Picture a glutamine on the side of a helix, with an isoleucine one turn before it, a valine one turn after, and charged side chains all around. It lies in the middle of the site we are looking at, on a cytochrome c from Reichenbachiellaceae. Every structure and outcome here is predicted by computation, and none is measured.

Here is the target: MINRYLMALMVAALFACGGGKEQNEEENSGLNSRDEIRLKQYQVQGAKIYATYCANCHQQDGKGLASLYPPLAGADYLLENLPRAACIIKNGQSKEIEVNGVTYNQMMPGNPITNLEVAEVLTYIANAWGNEAGLVGVKDVDKWIDECEEN

And here is the starting minibinder: DSKLEKLQKDMFQRYEYYYYQYRQYQKNGDDDDDDDDDDFDDDLDDAYDELSKYFSKDQIYYKIEKYFA

The predicted pose of the binder on its target:
């Protein structure tokens, strides 16, 4: 009798327990599919804007330059207040700031870019070099930039 | 098939067109007309939804990197 092999197959069905991580892809993003593509679009465009207006000072790796130019990579000053960052990108900043415990007082000029380009470059910066802030939408940037100026 | 390829090309070209139009609108700096900005965002979202019908996410990412980088 050759049918004794069938009894062993019933056990093999349990081998598929490998990891159990059904790849719950919705994990931490909270972004829908449109926002994921928009995030990618902004990151790609933002990288070009960063190279043009930002990289000479903040460097390609976002680490800045000693105590002269602050880092953007892992920067507490940036990540704690994205509206402030948008205003600085658009209008510049001349006041003394502290980034990751280091004081910086070098003037940063404003940039001749649109609010969409601010949103794009801020999205790039906020998601580069281990940063993970998600999409910075242009509608939010529009509102933030409107509120930078004092009456 | 050639019909599918033409459709995919047309859909991505429409997305490129809407994104380009939005960038040009922003350069004109018309702040008094916020309703137009909202309409353009809706048009971009609609164009993205159409892309998602004919491309995988990875294909969209590849095209964005190729044509916008």
């Amino acid at each position: 009798m050759i049918n004794r092999y069938l009894m062993a197959l019933m056990v093999a069905a349990l081998f598929a327990c490998g990891g159990g991580k059904e790849q719950n892809e919705e994990e931490n993003s909270g972004l829908n599919s449109r926002d994921e593509i928009r995030l990618k679009q902004y990151q790609v465009q933002g990288a070009k804007i960063y190279a043009t207006y930002c990289a000479n000072c903040h460097q390609q790796d976002g680490k800045g330059l000693a105590s002269l130019y602050p880092p953007l990579a892992g920067a507490d000053y940036l990540l704690e207040n994205l509206p402030r960052a948008a205003c600085i990108i658009k209008n510049g900043q001349s006041k003394e700031i502290e980034v990751n415990g280091v004081t910086y007082n070098q003037m940063m000029p404003g940039n001749p870019i649109t609010n969409l380009e601010v949103a794009e470059v801020l999205t790039y910066i906020a998601n580069a070099w281990g940063n993970e802030a998600g999409l910075v939408g242009v509608k939010d940037v529009d509102k933030w930039i409107d509120e930078c100026e004092e009456n | 098939d050639s019909k599918l390829e033409k459709l995919q090309k047309d859909m991505f070209q429409r997305y490129e067109y809407y994104y380009y139009q939005y960038r040009q609108y922003q350069k004109n700096g018309d702040d008094d007309d916020d309703d137009d900005d909202d309409d353009f965002d809706d048009d971009l979202d609609d164009a993205y939804d159409e892309l998602s019908k004919y491309f995988s996410k990875d294909q969209i990412y590849y095209k964005i990197e190729k044509y916008f980088a």

That glutamine is the target's Gln41. The binder's first helix reaches it and the patch around Leu116, the second faces Arg34 and Arg38, and the third lies along Ile37, Lys40 and Val44. Each round makes one change to the running best, initially this starting design.

## Round 1: Asp41 to Gly

Relative to the running best, Asp41 to Gly leaves the predicted association about the same. This second-helix aspartate forms a salt bridge with the target's Lys139, while glycine keeps no steady contact. The bridge seems dispensable here, and we keep the starting design.

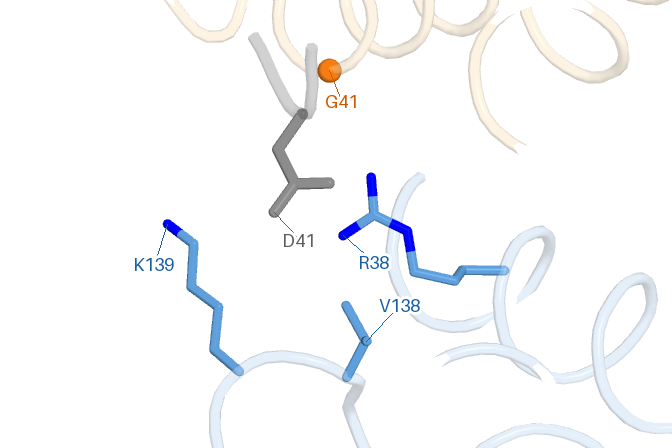
Binder Asp41 to Gly near target Arg38, Val138 and Lys139, with the old side chain gray, the new one orange and the target's residues blue. Here and below, any dashes link polar atoms that lie close in one sampled model; the text counts only contacts that most of the models share.

## Round 2: Tyr15 to Phe

The predicted outcome of Tyr15 to Phe is a large loss. From the first helix, the tyrosine hydrogen-bonds to the target's Gln41. Phenylalanine lacks only the hydroxyl, yet the binder no longer settles into a reliable position, which suggests that this bond is an anchor.

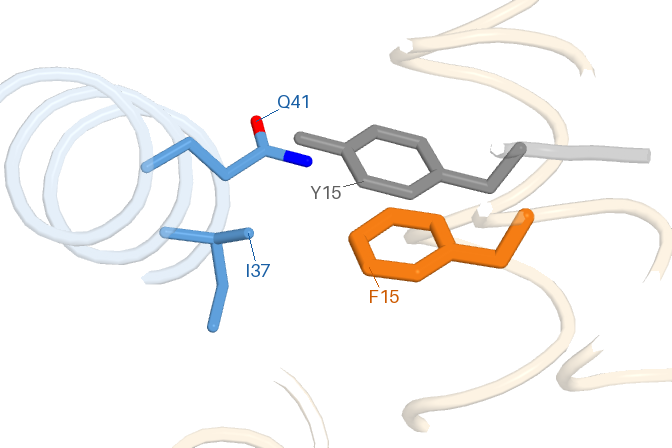
Binder Tyr15 to Phe, with target Ile37 and Gln41.

## Round 3: Tyr15 to Asn

Computationally, the binder carrying Tyr15 to Asn binds far less favorably than the running best. Again the placement becomes uncertain. Asparagine can form hydrogen bonds, but is probably too short to reach the target's Gln41. Tyrosine, with both the polar tip and the reach, stays.

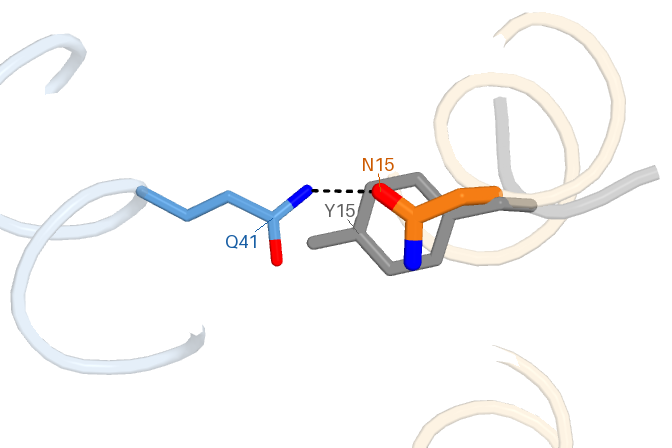
Binder Tyr15 to Asn, with target Gln41.

## Round 4: Asp45 to Gln

Asp45 to Gln is unfavorable for predicted binding. This second-helix aspartate forms salt bridges with the target's Arg34 and Arg38. Neutral glutamine instead hydrogen-bonds to Ser33 and the backbone of Arg34. The binder shifts, and its Asp41 leaves the target's Lys139 for Arg34. The new bonds apparently cannot replace a negative charge between the arginines, so Asp45 remains.

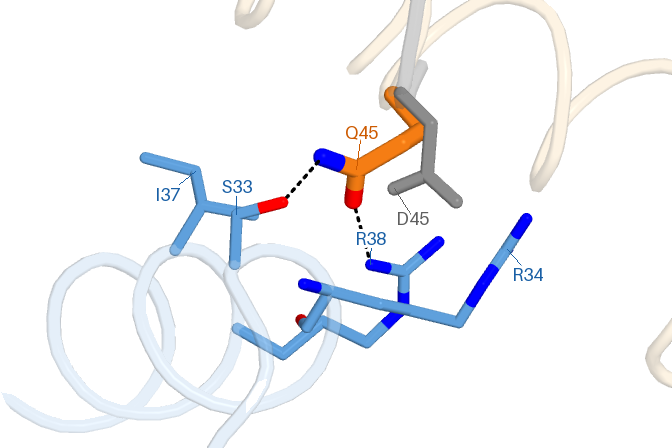
Binder Asp45 to Gln, overlaid in the new pose, with target Ser33, Arg34, Ile37 and Arg38.

## Round 5: Tyr48 to Phe

With Tyr48 to Phe introduced, predicted affinity holds roughly steady. The tyrosine, on the second helix, hydrogen-bonds to the backbone of the target's Ser33 and rests against Ser33, Arg34 and Ile37. Phenylalanine gives up that bond and touches Arg34, Ile37 and Arg38. This hydroxyl seems to matter much less than that of the binder's Tyr15. The running best stands.

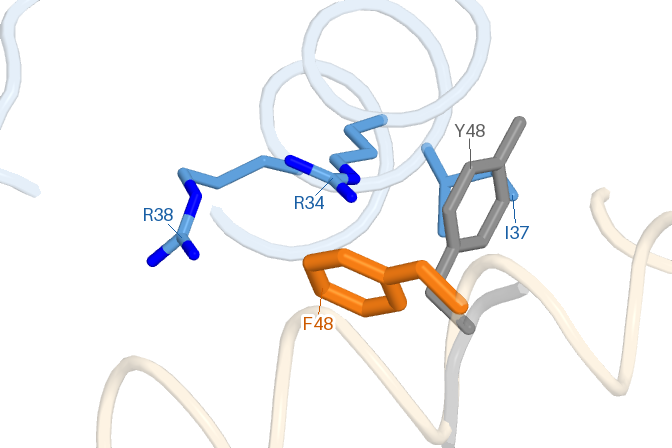
Binder Tyr48 to Phe, overlaid in the new pose, with target Arg34, Ile37 and Arg38.

## Round 6: Phe40 to Leu

Phe40 to Leu does not appreciably alter the modelled association. Neither side chain at this second-helix position stays in contact with the target, so the interface has little to respond to. We leave it as phenylalanine.

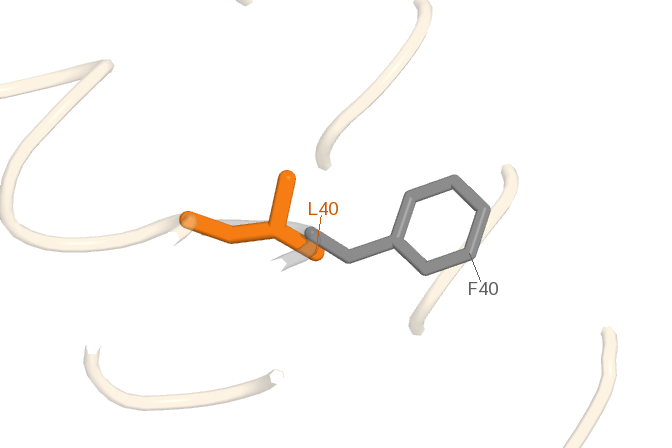
Binder Phe40 to Leu, with no target residue near enough to draw.

## Round 7: Phe68 to Leu

For predicted engagement of the target, Phe68 to Leu is a large loss. At the end of the third helix, the ring lies against the target's Gln41 and Gln45, while the backbone hydrogen-bonds to Lys48. With leucine, no dependable arrangement emerges. A broad, flat ring may cover those glutamines in a way a smaller, branched chain cannot, and Phe68 stays.

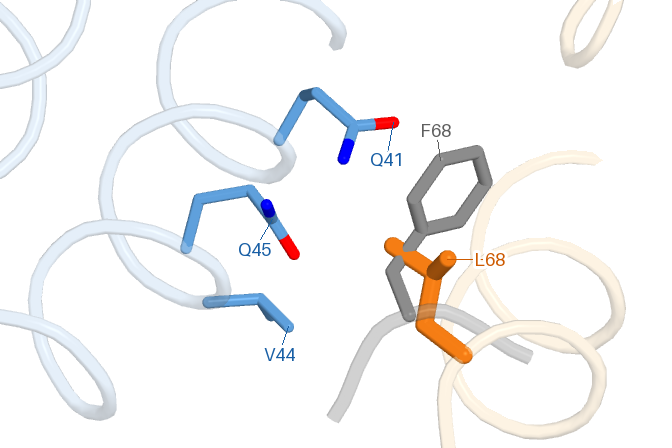
Binder Phe68 to Leu, laid onto the earlier pose, with target Gln41, Val44 and Gln45.

## Round 8: Tyr61 to Arg

The binder carrying Tyr61 to Arg is computed to bind much less favorably. This third-helix tyrosine leans on the target's Ile37 and Lys40, and with arginine the docking becomes uncertain. Arginine's broad, charged tip may fit poorly here, though we have no trustworthy contacts to confirm that. We keep tyrosine.

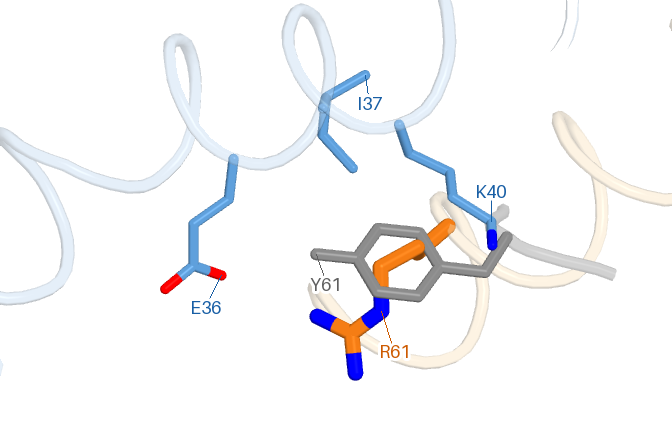
Binder Tyr61 to Arg, with target Glu36, Ile37 and Lys40.

## Round 9: Tyr48 to Ile

Tyr48 to Ile is favorable for predicted binding. Isoleucine lets go of the target's Ser33 but stays against Arg34 and Ile37. Meanwhile the binder's Leu44 meets the target's Arg38, the binder's Asp41 gains a backbone hydrogen bond with that arginine, and the binder's Lys57 touches Glu36. Since phenylalanine brought no gain, the compact shape probably counts for more than losing the hydroxyl, perhaps letting the helix settle closer. This becomes the running best.

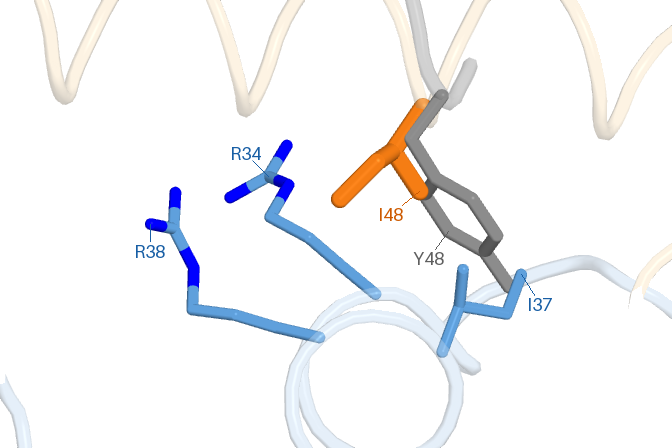
Binder Tyr48 to Ile, overlaid in the new pose, with target Arg34, Ile37 and Arg38.

## Round 10: Lys27 to Arg

With Lys27 to Arg, expected affinity stays about level. Both side chains reach from the first helix to the target's Thr114, and arginine adds a salt bridge to Glu117 as the binder shifts. Exposed charge pairs compete with water, which may explain the lack of gain. Lysine remains.

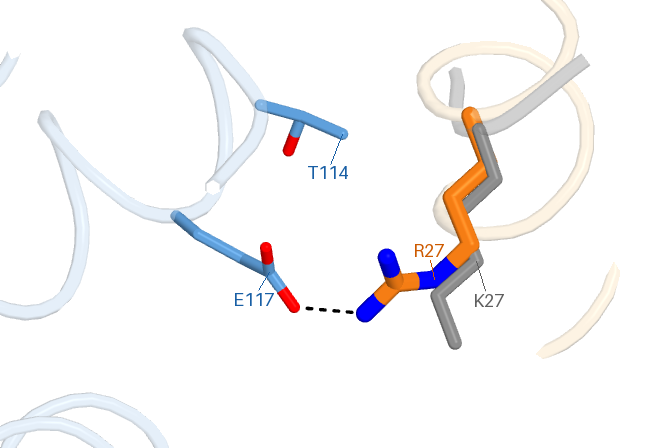
Binder Lys27 to Arg, overlaid in the new pose, with target Thr114 and Glu117.

## Round 11: Ser52 to Leu

Against the running best, Ser52 to Leu strengthens the predicted association. The serine, on the second helix, only grazes the target's Ile37, whereas leucine sits against Ser33. As the binder repositions, its Asp42 pairs with the target's Lys139, and its Lys57 trades contact with Glu36 for Ser33 and Ile37, although its Lys27 leaves Thr114. The larger nonpolar chain plausibly fills spare room at this edge. We carry it forward.

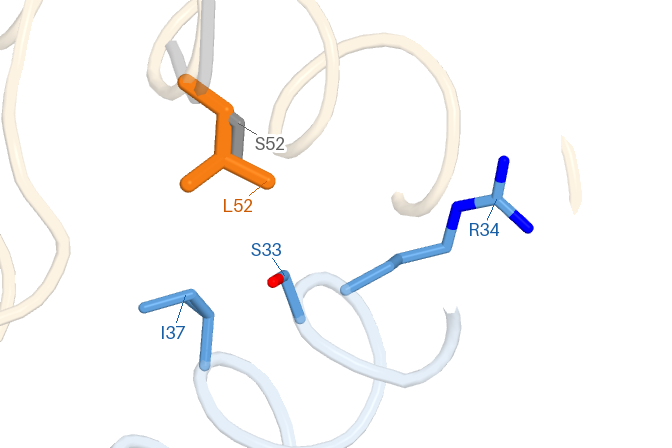
Binder Ser52 to Leu, overlaid in the new pose, with target Ser33, Arg34 and Ile37.

## Round 12: Ile48 to Leu

The computed outcome of Ile48 to Leu is a loss. In the running best, isoleucine now touches the target's Arg38 as well as Arg34 and Ile37. Leucine misses Arg38, and the binder's Asp41 loses its bonds to that arginine and its packing against Lys139. These side chains are isomers, so isoleucine's branch near the backbone seems to be what suits this spot. It stays.

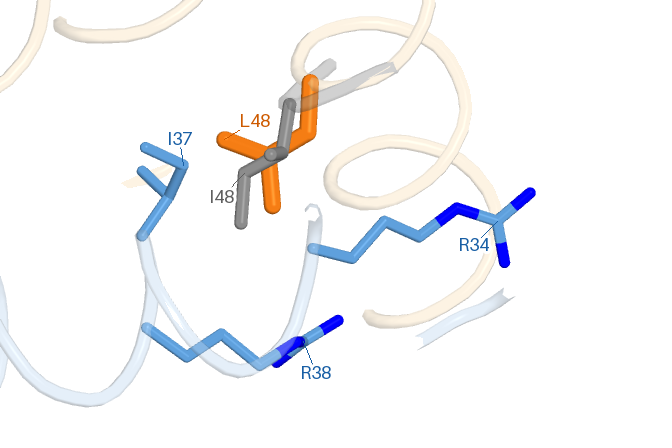
Binder Ile48 to Leu, with target Arg34, Ile37 and Arg38.

## Round 13: Leu44 to Ile

Computationally, the binder carrying Leu44 to Ile binds comparably to the running best. Either side chain rests against the target's Arg38 from the second helix, so branching appears to matter less here. The binder's Gln26 gains a hydrogen bond to the backbone of the target's Leu116, without clear benefit. We keep leucine.

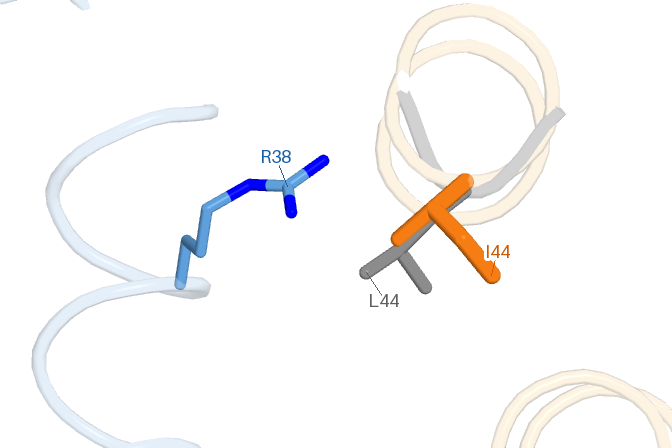
Binder Leu44 to Ile, with target Arg38.

## Round 14: Tyr61 to Lys

Tyr61 to Lys is about neutral for predicted binding. Lysine preserves the contacts with the target's Ile37 and Lys40 and adds a salt bridge to Glu36. So neither a missing ring nor a positive charge alone explains the arginine result. The slimmer lysine may fit better, but the binder has also changed at positions 48 and 52 since then. Tyrosine remains.

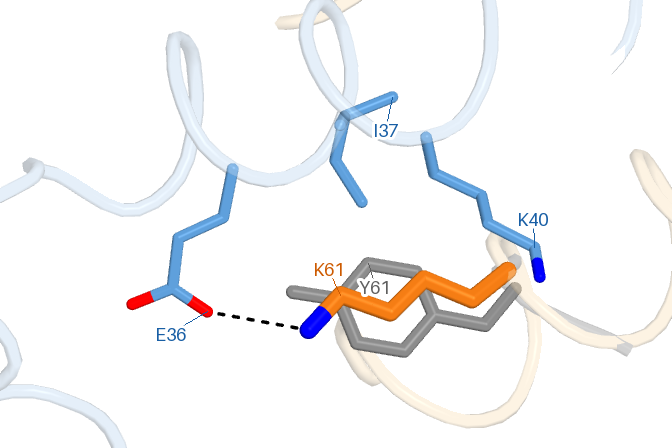
Binder Tyr61 to Lys, overlaid in the new pose, with target Glu36, Ile37 and Lys40.

## Round 15: Leu44 to Gln

With Leu44 to Gln introduced, predicted affinity falls sharply, and the binder has no convincing placement. Leucine and isoleucine both offer a nonpolar surface to the target's Arg38, whose stem is itself hydrocarbon. A polar amide may spoil that contact or the binder's own packing. Leucine stays.

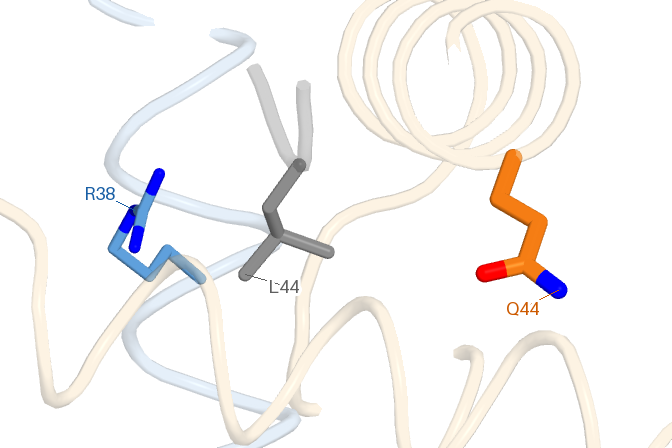
Binder Leu44 to Gln, laid onto the earlier pose, with target Arg38.

## Round 16: Ala69 to Ser

Ala69 to Ser makes little difference to the modelled association. At the binder's tail, either residue just brushes the target's Val44 and Lys48. The salt bridge from the binder's Asp42 to the target's Lys139 disappears at no evident cost, and the running best stands.

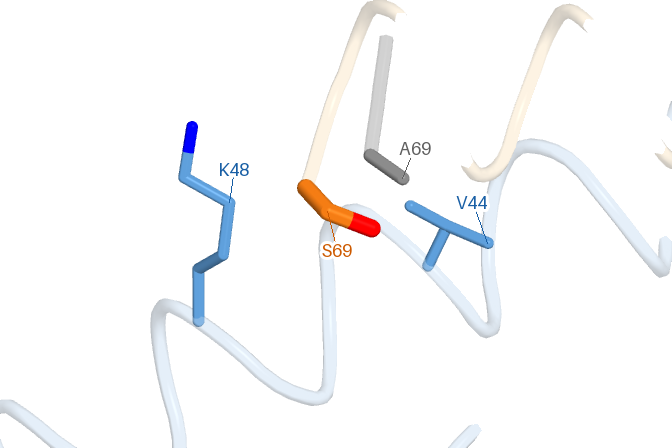
Binder Ala69 to Ser, with target Val44 and Lys48.

## Round 17: Ala47 to Val

The predicted outcome of Ala47 to Val is an improvement. Neither residue at this second-helix position keeps contact with the target. Elsewhere, the binder's Arg23 meets the target's Gln45 and its Lys27 returns to Thr114, while its Asp45 comes near the like-charged Asp35. Valine may adjust how the binder's helices pack, but the contacts do not settle the cause. This is our new running best.

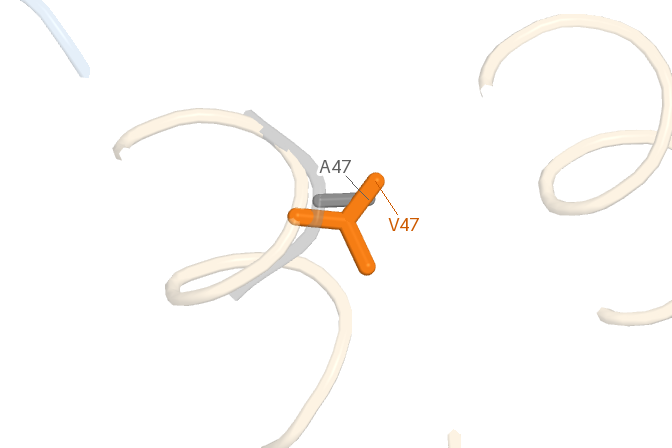
Binder Ala47 to Val, overlaid in the new pose, with no target residue near enough to draw.

## Round 18: Asp1 to Met

The binder carrying Asp1 to Met is computed to bind much like the running best. Neither residue at the start of the chain holds on to the target, and although the binder's Asp49 stops packing against the target's Arg34, little seems to follow. We keep aspartate.

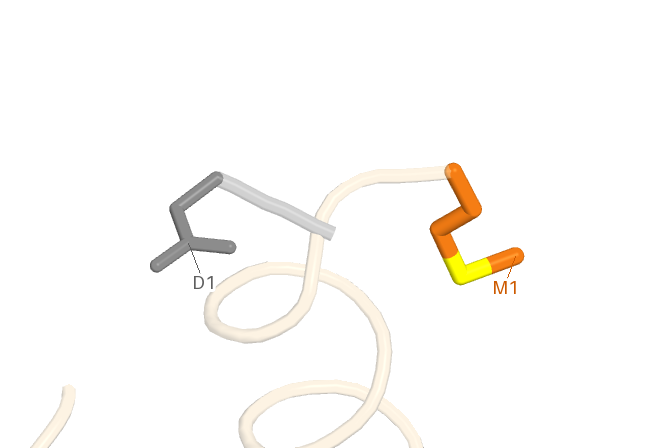
Binder Asp1 to Met, overlaid in the new pose, with no target residue near enough to draw.

## What this target wants

The best design overall carries Tyr48 to Ile, Ser52 to Leu and Ala47 to Val. It is predicted to bind far better than the starting design, with a confidently modelled interface.

Here is its sequence: DSKLEKLQKDMFQRYEYYYYQYRQYQKNGDDDDDDDDDDFDDDLDDVIDELLKYFSKDQIYYKIEKYFA

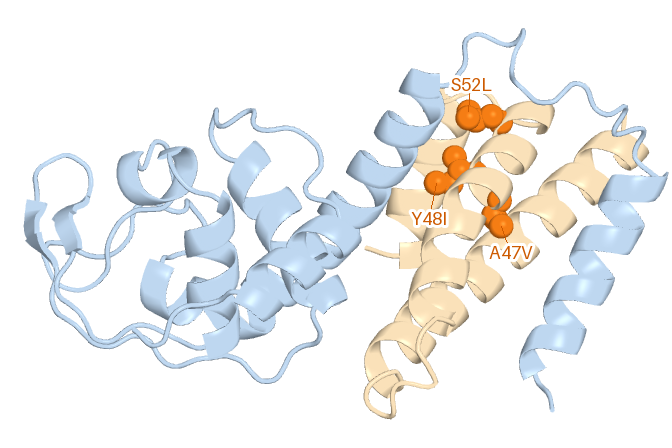
The final complex, with the target pale blue, the binder pale orange and the changed side chains as orange spheres.

Around the target's Gln41, the predictions favor aromatic binder residues: Tyr15 for its long-reaching hydroxyl and Phe68 for its ring. Along the target's Ser33, Arg34, Ile37 and Arg38, they favor nonpolar shapes on the binder: leucine or isoleucine at 44, isoleucine specifically at 48, and leucine at 52, with valine at 47 helping indirectly. They also favor the negative charge of the binder's Asp45 beside the arginines, and accept tyrosine or lysine at binder position 61, against Ile37 and Lys40. The binder's Tyr19 and Arg23 bond to the target's Glu120, but their importance is untested.

The predictions argue against removing the hydroxyl at binder position 15, the ring at 68 or the charge at 45, and against glutamine at 44, leucine at 48 and, at least in the starting design, arginine at 61. Extra salt bridges at the rim earn little. What they favor is a well-fitted nonpolar surface along the target's Ile37 and arginine stems, with the anchors at Gln41 left intact.